# Designing a minibinder for a Beggiatoa anti-sigma regulatory factor

The target is an anti-sigma regulatory factor (Ser/Thr protein kinase) from Beggiatoa.

Target sequence: MPQLCLQIQSQLENVALIGTSVKGICSLTPLSTELTDALQIAIVEWLNNVIEHSYSYSTVQWITVEITLTRQSLLLSVTDNGLGLQSCLLNEATLPVIDPNDIENLPEGGFGLAIIKQIMDEVVYYSTGYKHTLWMKKHLQPDES

Starting binder sequence: MTLEEIKEKLKEEESKYDFKNFKFILSNLEDDDDDDDEDEVLKFYRVFYKAFKEFLNKKKKKQ

Co-folded model of the target and the binder:
């Protein structure tokens, strides 16, 4: 099963490589363009939150992204070695009522994770020592025979 | 393109740009299921190669 492991320094311009790679790999799946565009945006927002909140805007830290594609699943993980995300940002992962006409008050980090949880079938955030990982899995629906 | 040709082109693109700010590894993980289809692995690598080139082209053309 093919895997891509990308490591970027915590600079906002490098986040785009992750987004483009996720979108590109999704084109091999039956997922719709609308869903994969939303996933790309949400992943980029999550990476921005890591840079801002786990790394406090440091530009010399590393983020590791792993993308694995099987016939049944798309697997993504995002790992950092920073401070980790605060529990309040993680609790915003329960979907707030989002009013499209009141988007000025959207929480920065919670909004990205909320979208990820809507798109992905499994989402787990865990820490082991100083490593913090957002792990995601989307079940693909292959052609049944 | 073969798998070796894709790896060569990725190395070629790597040498053109300063990569001190990112690294990548393409691998084919073994599992107990016999679902390693070389065509699917090639498609995966080609898609990343295309995305990587598009990212590099955008980076060169940014004002």
């Amino acid at each position: 099963m093919p895997q891509l492991c990308l490591q970027i320094q915590s600079q906002l311009e490098n986040v785009a490589l992750i987004g483009t790679s996720v979108k590109g790999i999704c084109s091999l799946t039956p997922l719709s363009t609308e869903l994969t565009d939303a996933l790309q945006i949400a992943i980029v927002e999550w990476l921005n939150n890591v840079i801002e909140h786990s790394y406090s805007y440091s530009t010399v830290q590393w983020i590791t992204v792993e993308i694995t594609l099987t016939r049944q699943s798309l697997l993504l993980s995002v790992t950092d070695n920073g401070l980790g995300l605060q529990s309040c940002l993680l609790n915003e992962a329960t979907l707030p009522v989002i009013d499209p006409n009141d988007i000025e008050n959207l929480p920065e980090g919670g909004f990205g994770l909320a979208i990820i949880k809507q798109i992905m079938d499994e989402v787990v955030y865990y820490s082991t020592g100083y490593k913090h990982t957002l792990w995601m899995k989307k079940h693909l629906q292959p052609d049944e025979s | 393109m073969t798998l070796e040709e894709i790896k060569e082109k990725l190395k070629e693109e790597e040498s053109k740009y300063d990569f001190k700010n990112f690294k990548f590894i393409l691998s084919n993980l073994e599992d107990d299921d016999d679902d390693d289809d070389e065509d699917e692995v090639l498609k995966f690598y080609r898609v990343f190669y295309k995305a990587f080139k598009e990212f590099l082209n955008k980076k060169k053309k940014k004002q």

All structures and binding effects here are computed predictions, not laboratory measurements.

## Round 1: F44M and F48V

Is complex formation predicted to be favoured or disfavoured by F44M with F48V?

Result: Disfavoured, so the starting design remains the current lead. Phe44, on the binder's second helix, lies against the target's Pro2, Gln3, Leu4, Ile25, Leu28 and Leu69, while Met44 reaches only Leu4 and Leu69. One turn along, Val48 keeps target Leu4 but loses Leu6. Removing both rings probably underfills this hydrophobic patch, though neither replacement can be blamed individually.

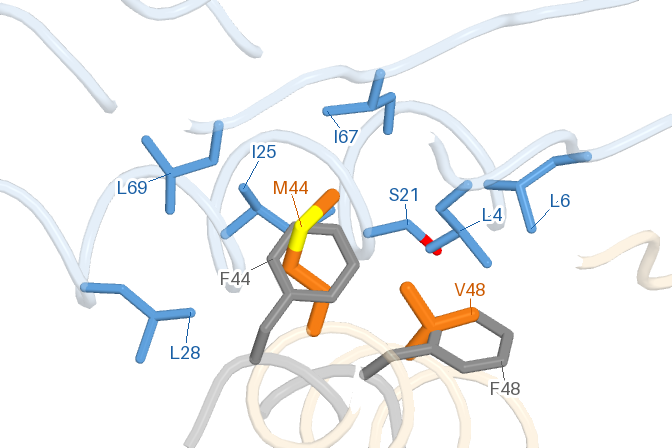
F44M and F48V near target Leu4, Leu6, Ile25 and Leu69, with old side chains in gray, new ones in orange and target residues in blue. Each close-up shows one of several predicted models, with close polar atoms joined by dashes; the text counts only contacts that most of the models share.

## Round 2: E40S and F55L

Do E40S and F55L make the modelled binder–target association less stable?

Result: Yes, it becomes less stable, and the variant cannot be placed reliably on the target. Both positions are on the binder's second helix. Glu40 has no lasting target contact, whereas Phe55 rests on the target's Ala16 and Leu17. The lost ring is the likelier cause, but this pair cannot establish that.

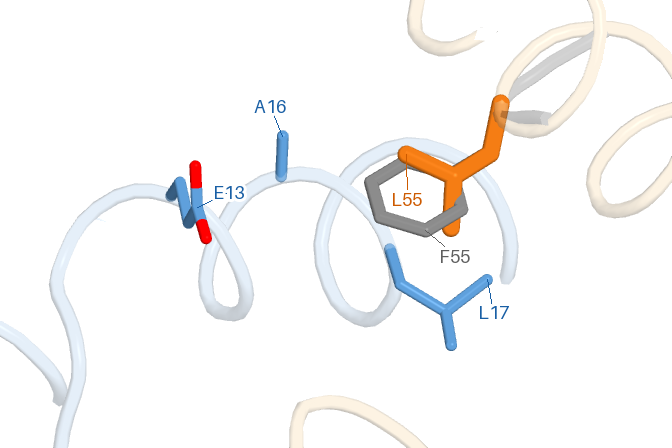
F55L laid onto the earlier pose, beside target Glu13, Ala16 and Leu17.

## Round 3: V41A

Would you call V41A a gain or a loss for predicted binding?

Result: Seemingly neither; a wash. Valine and alanine at this binder helix position both merely graze the target's Pro2, so trimming the side chain probably costs little. Binder Phe44 also loses touch with target Leu28, without evident penalty.

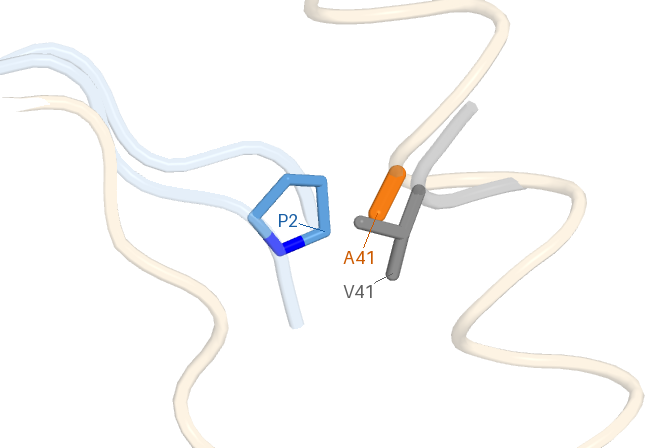
V41A beside target Pro2.

## Round 4: N28D and D36N

Do N28D and D36N favour or disfavour complex formation in the model?

Result: Neither; formation is essentially unaffected. Both binder loop residues start out hydrogen-bonded to the backbone of target Met1. Asp28 keeps that bond, while Asn36 instead bonds to and leans on target Arg71. Trading one polar contact for another appears to be an even exchange.

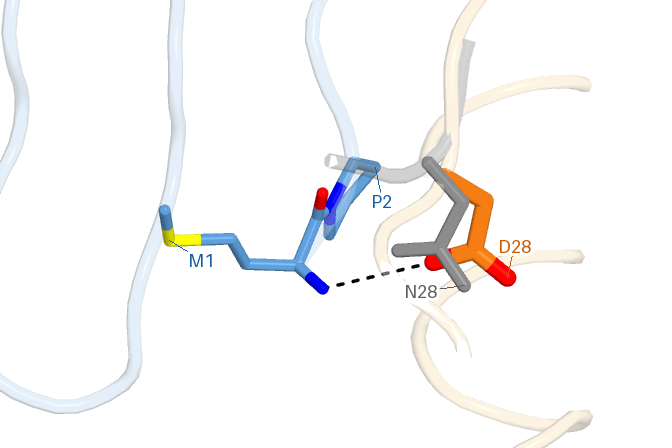
N28D beside target Met1 and Pro2.

## Round 5: D36F

Is the association predicted to be less stable with D36F?

Result: No, it becomes more stable, and this variant is now the current lead. The binder loop gives up Asp36's hydrogen bond to target Met1, and Phe36 settles against the target's Pro2, Leu69, Thr70 and Arg71. Binder Asp35 gains a backbone hydrogen bond to target Arg71, although binder Phe48 slips off target Leu6. The ring probably covers nonpolar surface that aspartate or asparagine cannot.

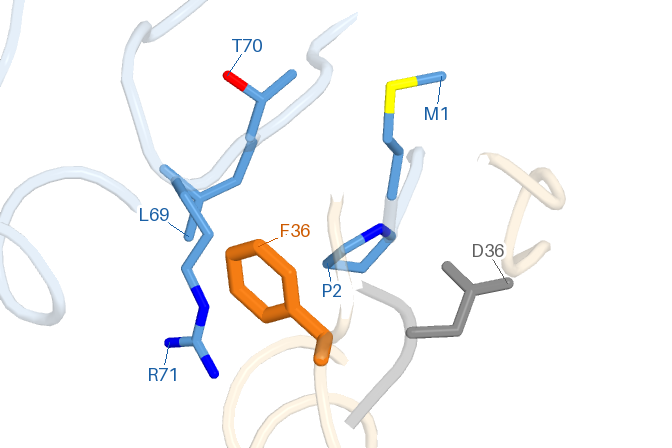
D36F among target Met1, Pro2, Leu69, Thr70 and Arg71.

## Round 6: N21D and I25T

Are N21D and I25T together a gain or a loss for predicted binding?

Result: Seemingly neither, so they are not kept. In the loop before the binder's strand, Asp21 preserves the backbone pairing with target Gln9 and adds a backbone hydrogen bond to target Asn14, but brings negative charge near target Glu13. These effects may offset each other. On the strand, Thr25 pairs with target Cys5 as isoleucine does, through backbone atoms that both residues share.

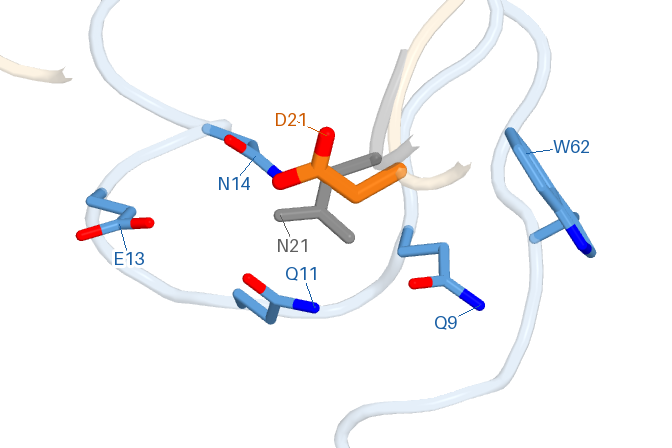
N21D near target Gln9, Glu13 and Asn14.

## Round 7: N21D and K23N

Is modelled complex formation favoured or disfavoured by N21D with K23N?

Result: Favoured, and both replacements enter the current lead. Binder Asp21 still sits near target Glu13, but now adds a further hydrogen bond to target Asn14 alongside the backbone one. On the binder's strand, Asn23 keeps the pairing with target Gln7 and drops lysine's contact with target Trp62. Binder Phe48 returns to target Leu6, as it also does in round 6. Richer bonding to Asn14 may help, but neither replacement is tested alone.

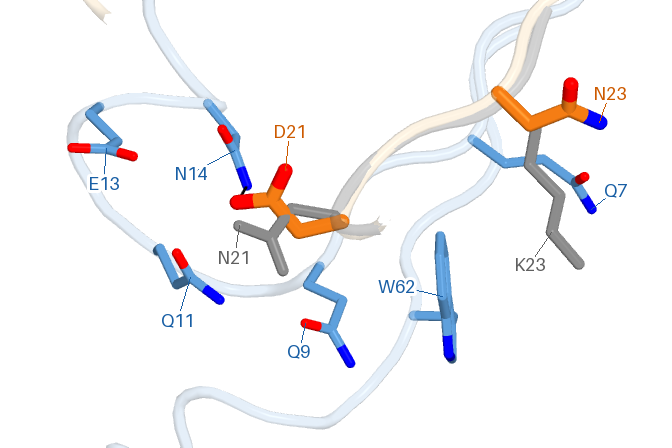
N21D and K23N near target Gln7, Gln9, Glu13, Asn14 and Trp62.

## Round 8: V41I

Does V41I make the predicted association less stable?

Result: No, stability is about the same, and valine stays. Binder Ile41 lacks even valine's faint touch on target Pro2, while binder Asp34 picks up a hydrogen bond to target Met1's backbone. With smaller and larger side chains both tolerated, position 41 seems peripheral.

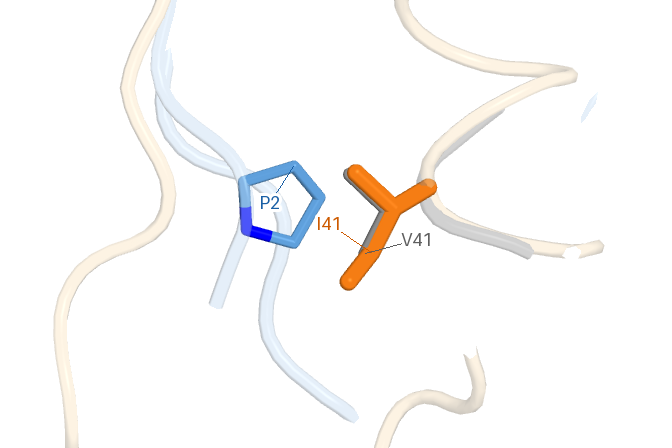
V41I beside target Pro2.

## Round 9: F44W

In your view, is F44W a gain or a loss for predicted binding?

Result: Seemingly a loss. Binder Trp44 retains most of phenylalanine's partners and reaches target Ile67, but loses target Leu4. The larger ring system may fit less well between the target's strands and helix, suggesting that shape matters here as well as hydrophobic bulk.

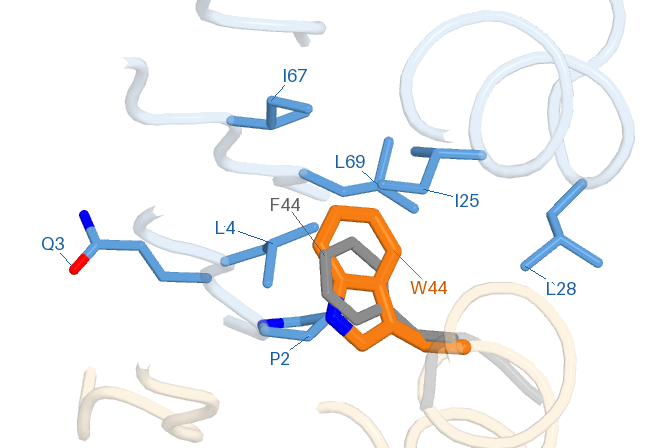
F44W among target Leu4, Ile25, Leu28, Ile67 and Leu69.

## Round 10: F55L

Is complex formation predicted to be favoured or disfavoured by F55L?

Result: Disfavoured. In the current lead, binder Phe55 lies on Asn14 and Leu17 of the target's helix. Leu55 keeps Leu17 but trades Asn14 for Glu13, and binder Phe52 loses hold of Leu17. A flat ring probably covers this surface better than a smaller, branched side chain, which also fits round 2.

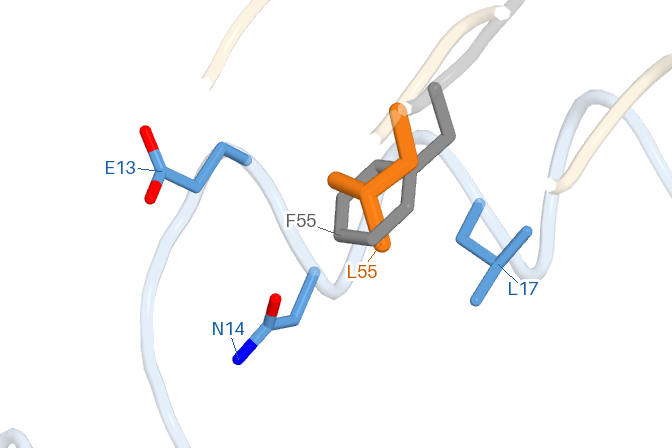
F55L beside target Glu13, Asn14 and Leu17.

## Round 11: D31N and A51V

Do D31N and A51V make the modelled association less stable?

Result: No, it becomes more stable, and the current lead takes on both. On the binder's helix, Ala51 touches only target Thr20, while Val51 also reaches target Ser21. In the binder's loop, Asn31 removes a negative charge and lets go of target Met1. Binder Phe52 and Phe55 lose target Leu17 and Asn14, respectively. Valine plausibly fills a gap between the helices, though the credit belongs to the pair.

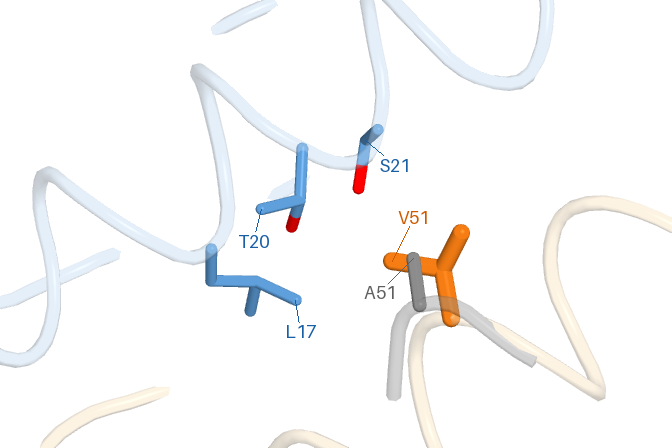
A51V beside target Leu17, Thr20 and Ser21.

## Round 12: K59R

Would you expect K59R to be a gain or a loss for binding?

Result: Seemingly a large loss, with no dependable bound structure. Late in the binder's second helix, Lys59 forms a salt bridge with target Glu13 and a hydrogen bond to target Asn14. Arginine keeps the positive charge, but its broad, flat tip may not meet both partners as lysine's compact amine does.

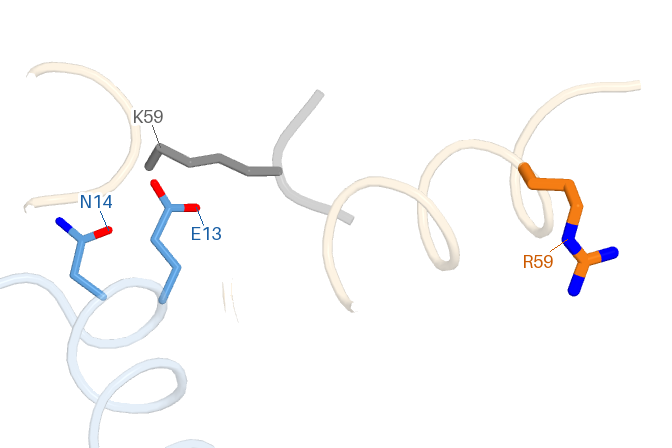
K59R laid onto the earlier pose, near target Glu13 and Asn14.

## Round 13: F22I and K43E

Do F22I and K43E favour or disfavour complex formation in the model?

Result: They disfavour it. On the binder's strand, Phe22 rests on target Ile8. Ile22 keeps that contact and adds target Asn14 and Leu17, but binder Asp21 loses its backbone bond to Asn14. On the binder's helix, Glu43 only brushes target Leu28, where lysine's long nonpolar stem lies against it. Either replacement could be responsible, and added contacts from binder Phe52 and Phe55 do not compensate.

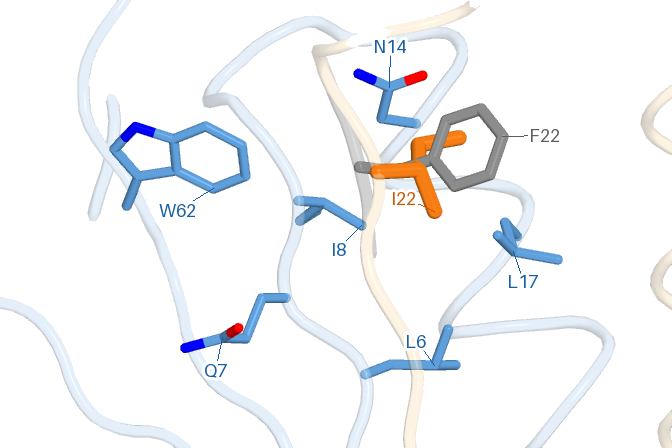
F22I near target Ile8, Asn14 and Leu17.

## Round 14: F22I

Does F22I alone make the predicted association less stable?

Result: Yes, much less stable, and the binder's placement becomes uncertain. Isoleucine is hydrophobic and suits strands, so the cause is more likely the missing ring, which may seat the binder's strand against target Ile8. The contacts do not explain why the penalty is greater without K43E.

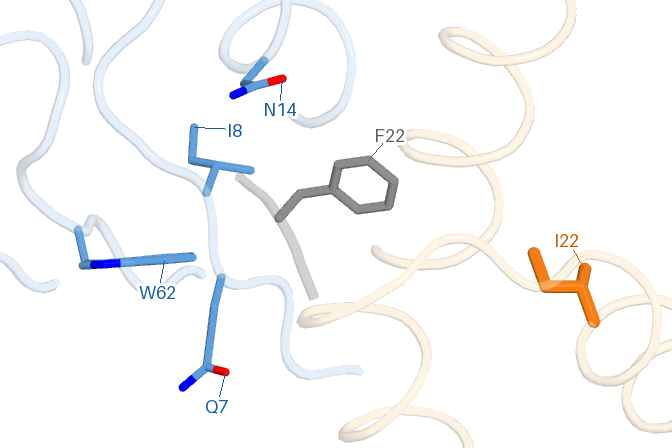
F22I laid onto the earlier pose, near target Gln7, Ile8, Asn14 and Trp62.

## Round 15: F55R

Is the F55R variant a gain or a loss for predicted binding?

Result: Seemingly a large loss, and no trustworthy pose emerges. Binder Phe55 covers target Leu17, a nonpolar partner poorly suited to a charged group, even with target Glu13 nearby. Together with F55L, this suggests a preference for an aromatic ring.

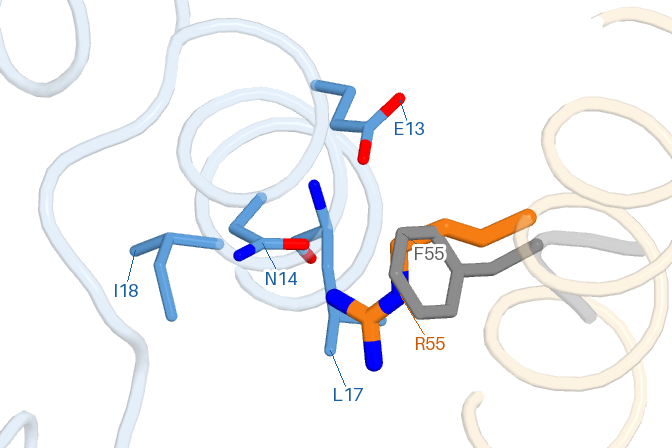
F55R laid onto the earlier pose, near target Glu13, Asn14, Leu17 and Ile18.

## Round 16: F22I and D32P

Is modelled complex formation favoured or disfavoured by F22I with D32P?

Result: Strongly disfavoured. The binder shifts on the target, and Ile22 makes no lasting contact in place of phenylalanine's hold on target Ile8. Binder Asp21 loses its backbone bond to target Asn14, and binder Lys59 its salt bridge to target Glu13. Binder loop position 32 has no steady partner before or after. Proline could constrain the loop, but F22I alone already carries a large penalty.

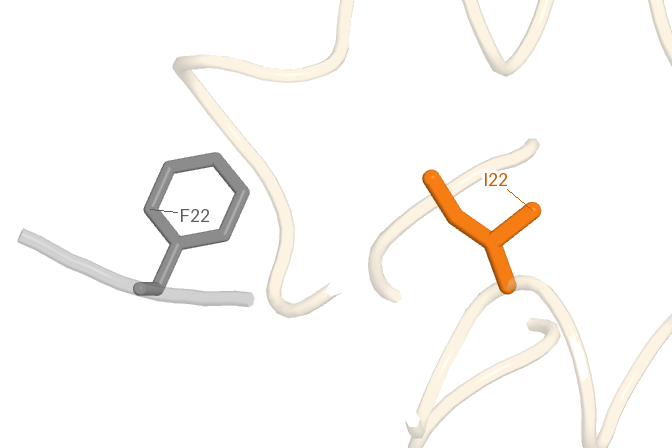
F22I with the old binder laid onto the new pose, and no target residue close enough to be drawn.

## Round 17: N23I and L26I

Is the association predicted to be less stable with N23I and L26I?

Result: Yes, far less stable, with no reliable placement. Both sit on the binder's strand. In the current lead, Asn23 holds target Gln7 through both backbone pairing and a further hydrogen bond, and isoleucine's side chain cannot hydrogen-bond. Leu26 only skims target Gln3 and Leu4, though altered branching could disturb the binder's own packing. The two effects cannot be separated.

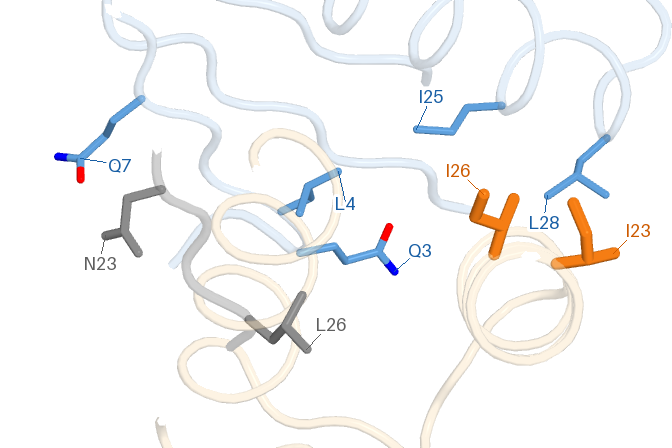
N23I and L26I laid onto the earlier pose, near target Gln3, Leu4 and Gln7.

## Round 18: F22I and L29N

Would you judge F22I with L29N a gain or a loss for predicted binding?

Result: Seemingly a loss. Binder Ile22 leaves target Ile8 for Asn14 and Leu17, and binder Asp21 again loses its backbone bond to Asn14. In the binder's loop, Asn29 trades leucine's contact with target Gln3 for packing and backbone pairing with target Met1. The penalty is milder than for F22I alone, but the missing ring remains the likely problem.

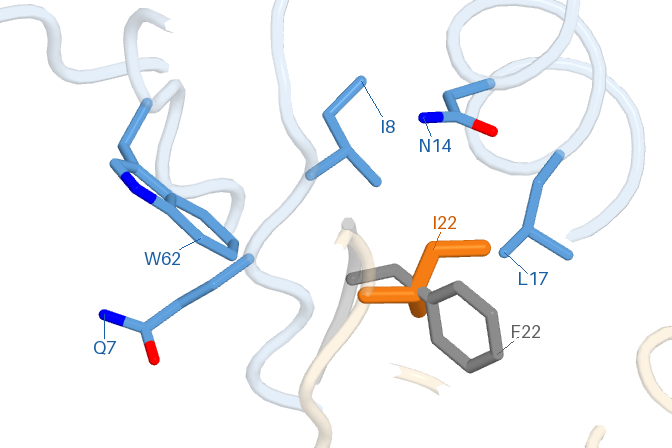
F22I near target Ile8, Asn14 and Leu17.

## Round 19: K20R and F55L

Is complex formation predicted to be favoured or disfavoured by K20R with F55L?

Result: Strongly disfavoured, and the bound arrangement is uncertain. Binder loop residue Lys20 only grazes target Trp62, while binder Phe55 covers target Leu17. Losing that ring probably contributes, as in round 10. The larger penalty cannot be pinned on K20R, because the current lead has changed since then.

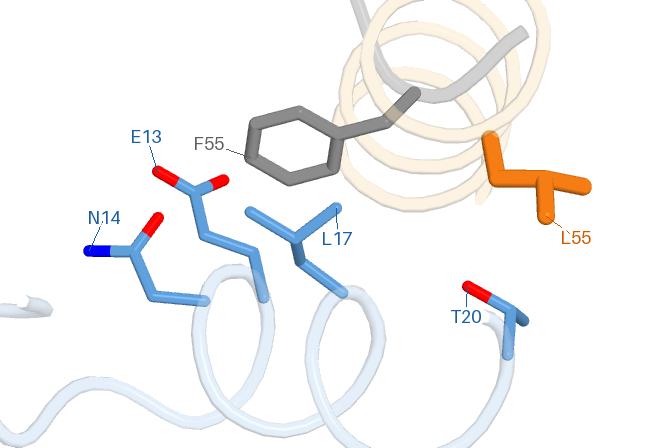
F55L laid onto the earlier pose, near target Glu13, Asn14, Leu17 and Thr20.

## The overall best design

The best design comes from round 11 and carries N21D, K23N, D31N, D36F and A51V. It is predicted to bind far better than the starting design, with a confidently modelled interface.

Final binder sequence: MTLEEIKEKLKEEESKYDFKDFNFILSNLENDDDDFDEDEVLKFYRVFYKVFKEFLNKKKKKQ

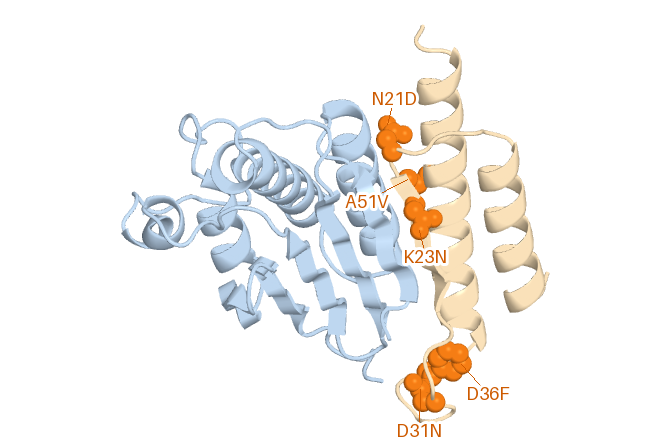
The whole final complex, with the target in pale blue, the binder in pale orange and side chains that differ from the start as orange spheres.

## What this target wants from a binder

The predictions favour a binder whose backbone pairs with the target's Gln3, Cys5, Gln7 and Gln9, through binder positions 27, 25, 23 and 21. Asp21 and Asn23 work well together, adding hydrogen bonds to target Asn14 and Gln7. Between them, position 22 prefers phenylalanine against target Ile8.

Along the binder's helix, they favour Phe44 and Phe48 on the hydrophobic patch around target Leu4, with Val47 against target Gly24, Ile25 and Leu28. Val51, introduced alongside Asn31, meets target Thr20 and Ser21. Phe55 covers target Leu17, and Lys59 supplies a positive charge for target Glu13.

In the binder's loop, phenylalanine is favoured at 36, although its packing is not among the final model's steady contacts; there, neighbouring Asp37 forms a salt bridge with target Arg71. Position 41 tolerates alanine, valine or isoleucine.

The predictions argue against isoleucine at 22, tryptophan at 44, leucine or arginine at 55 and arginine at 59, as well as the pairs F44M with F48V and N23I with L26I. Where the interface appears to depend on a close fit, even a chemically similar replacement can weaken predicted binding.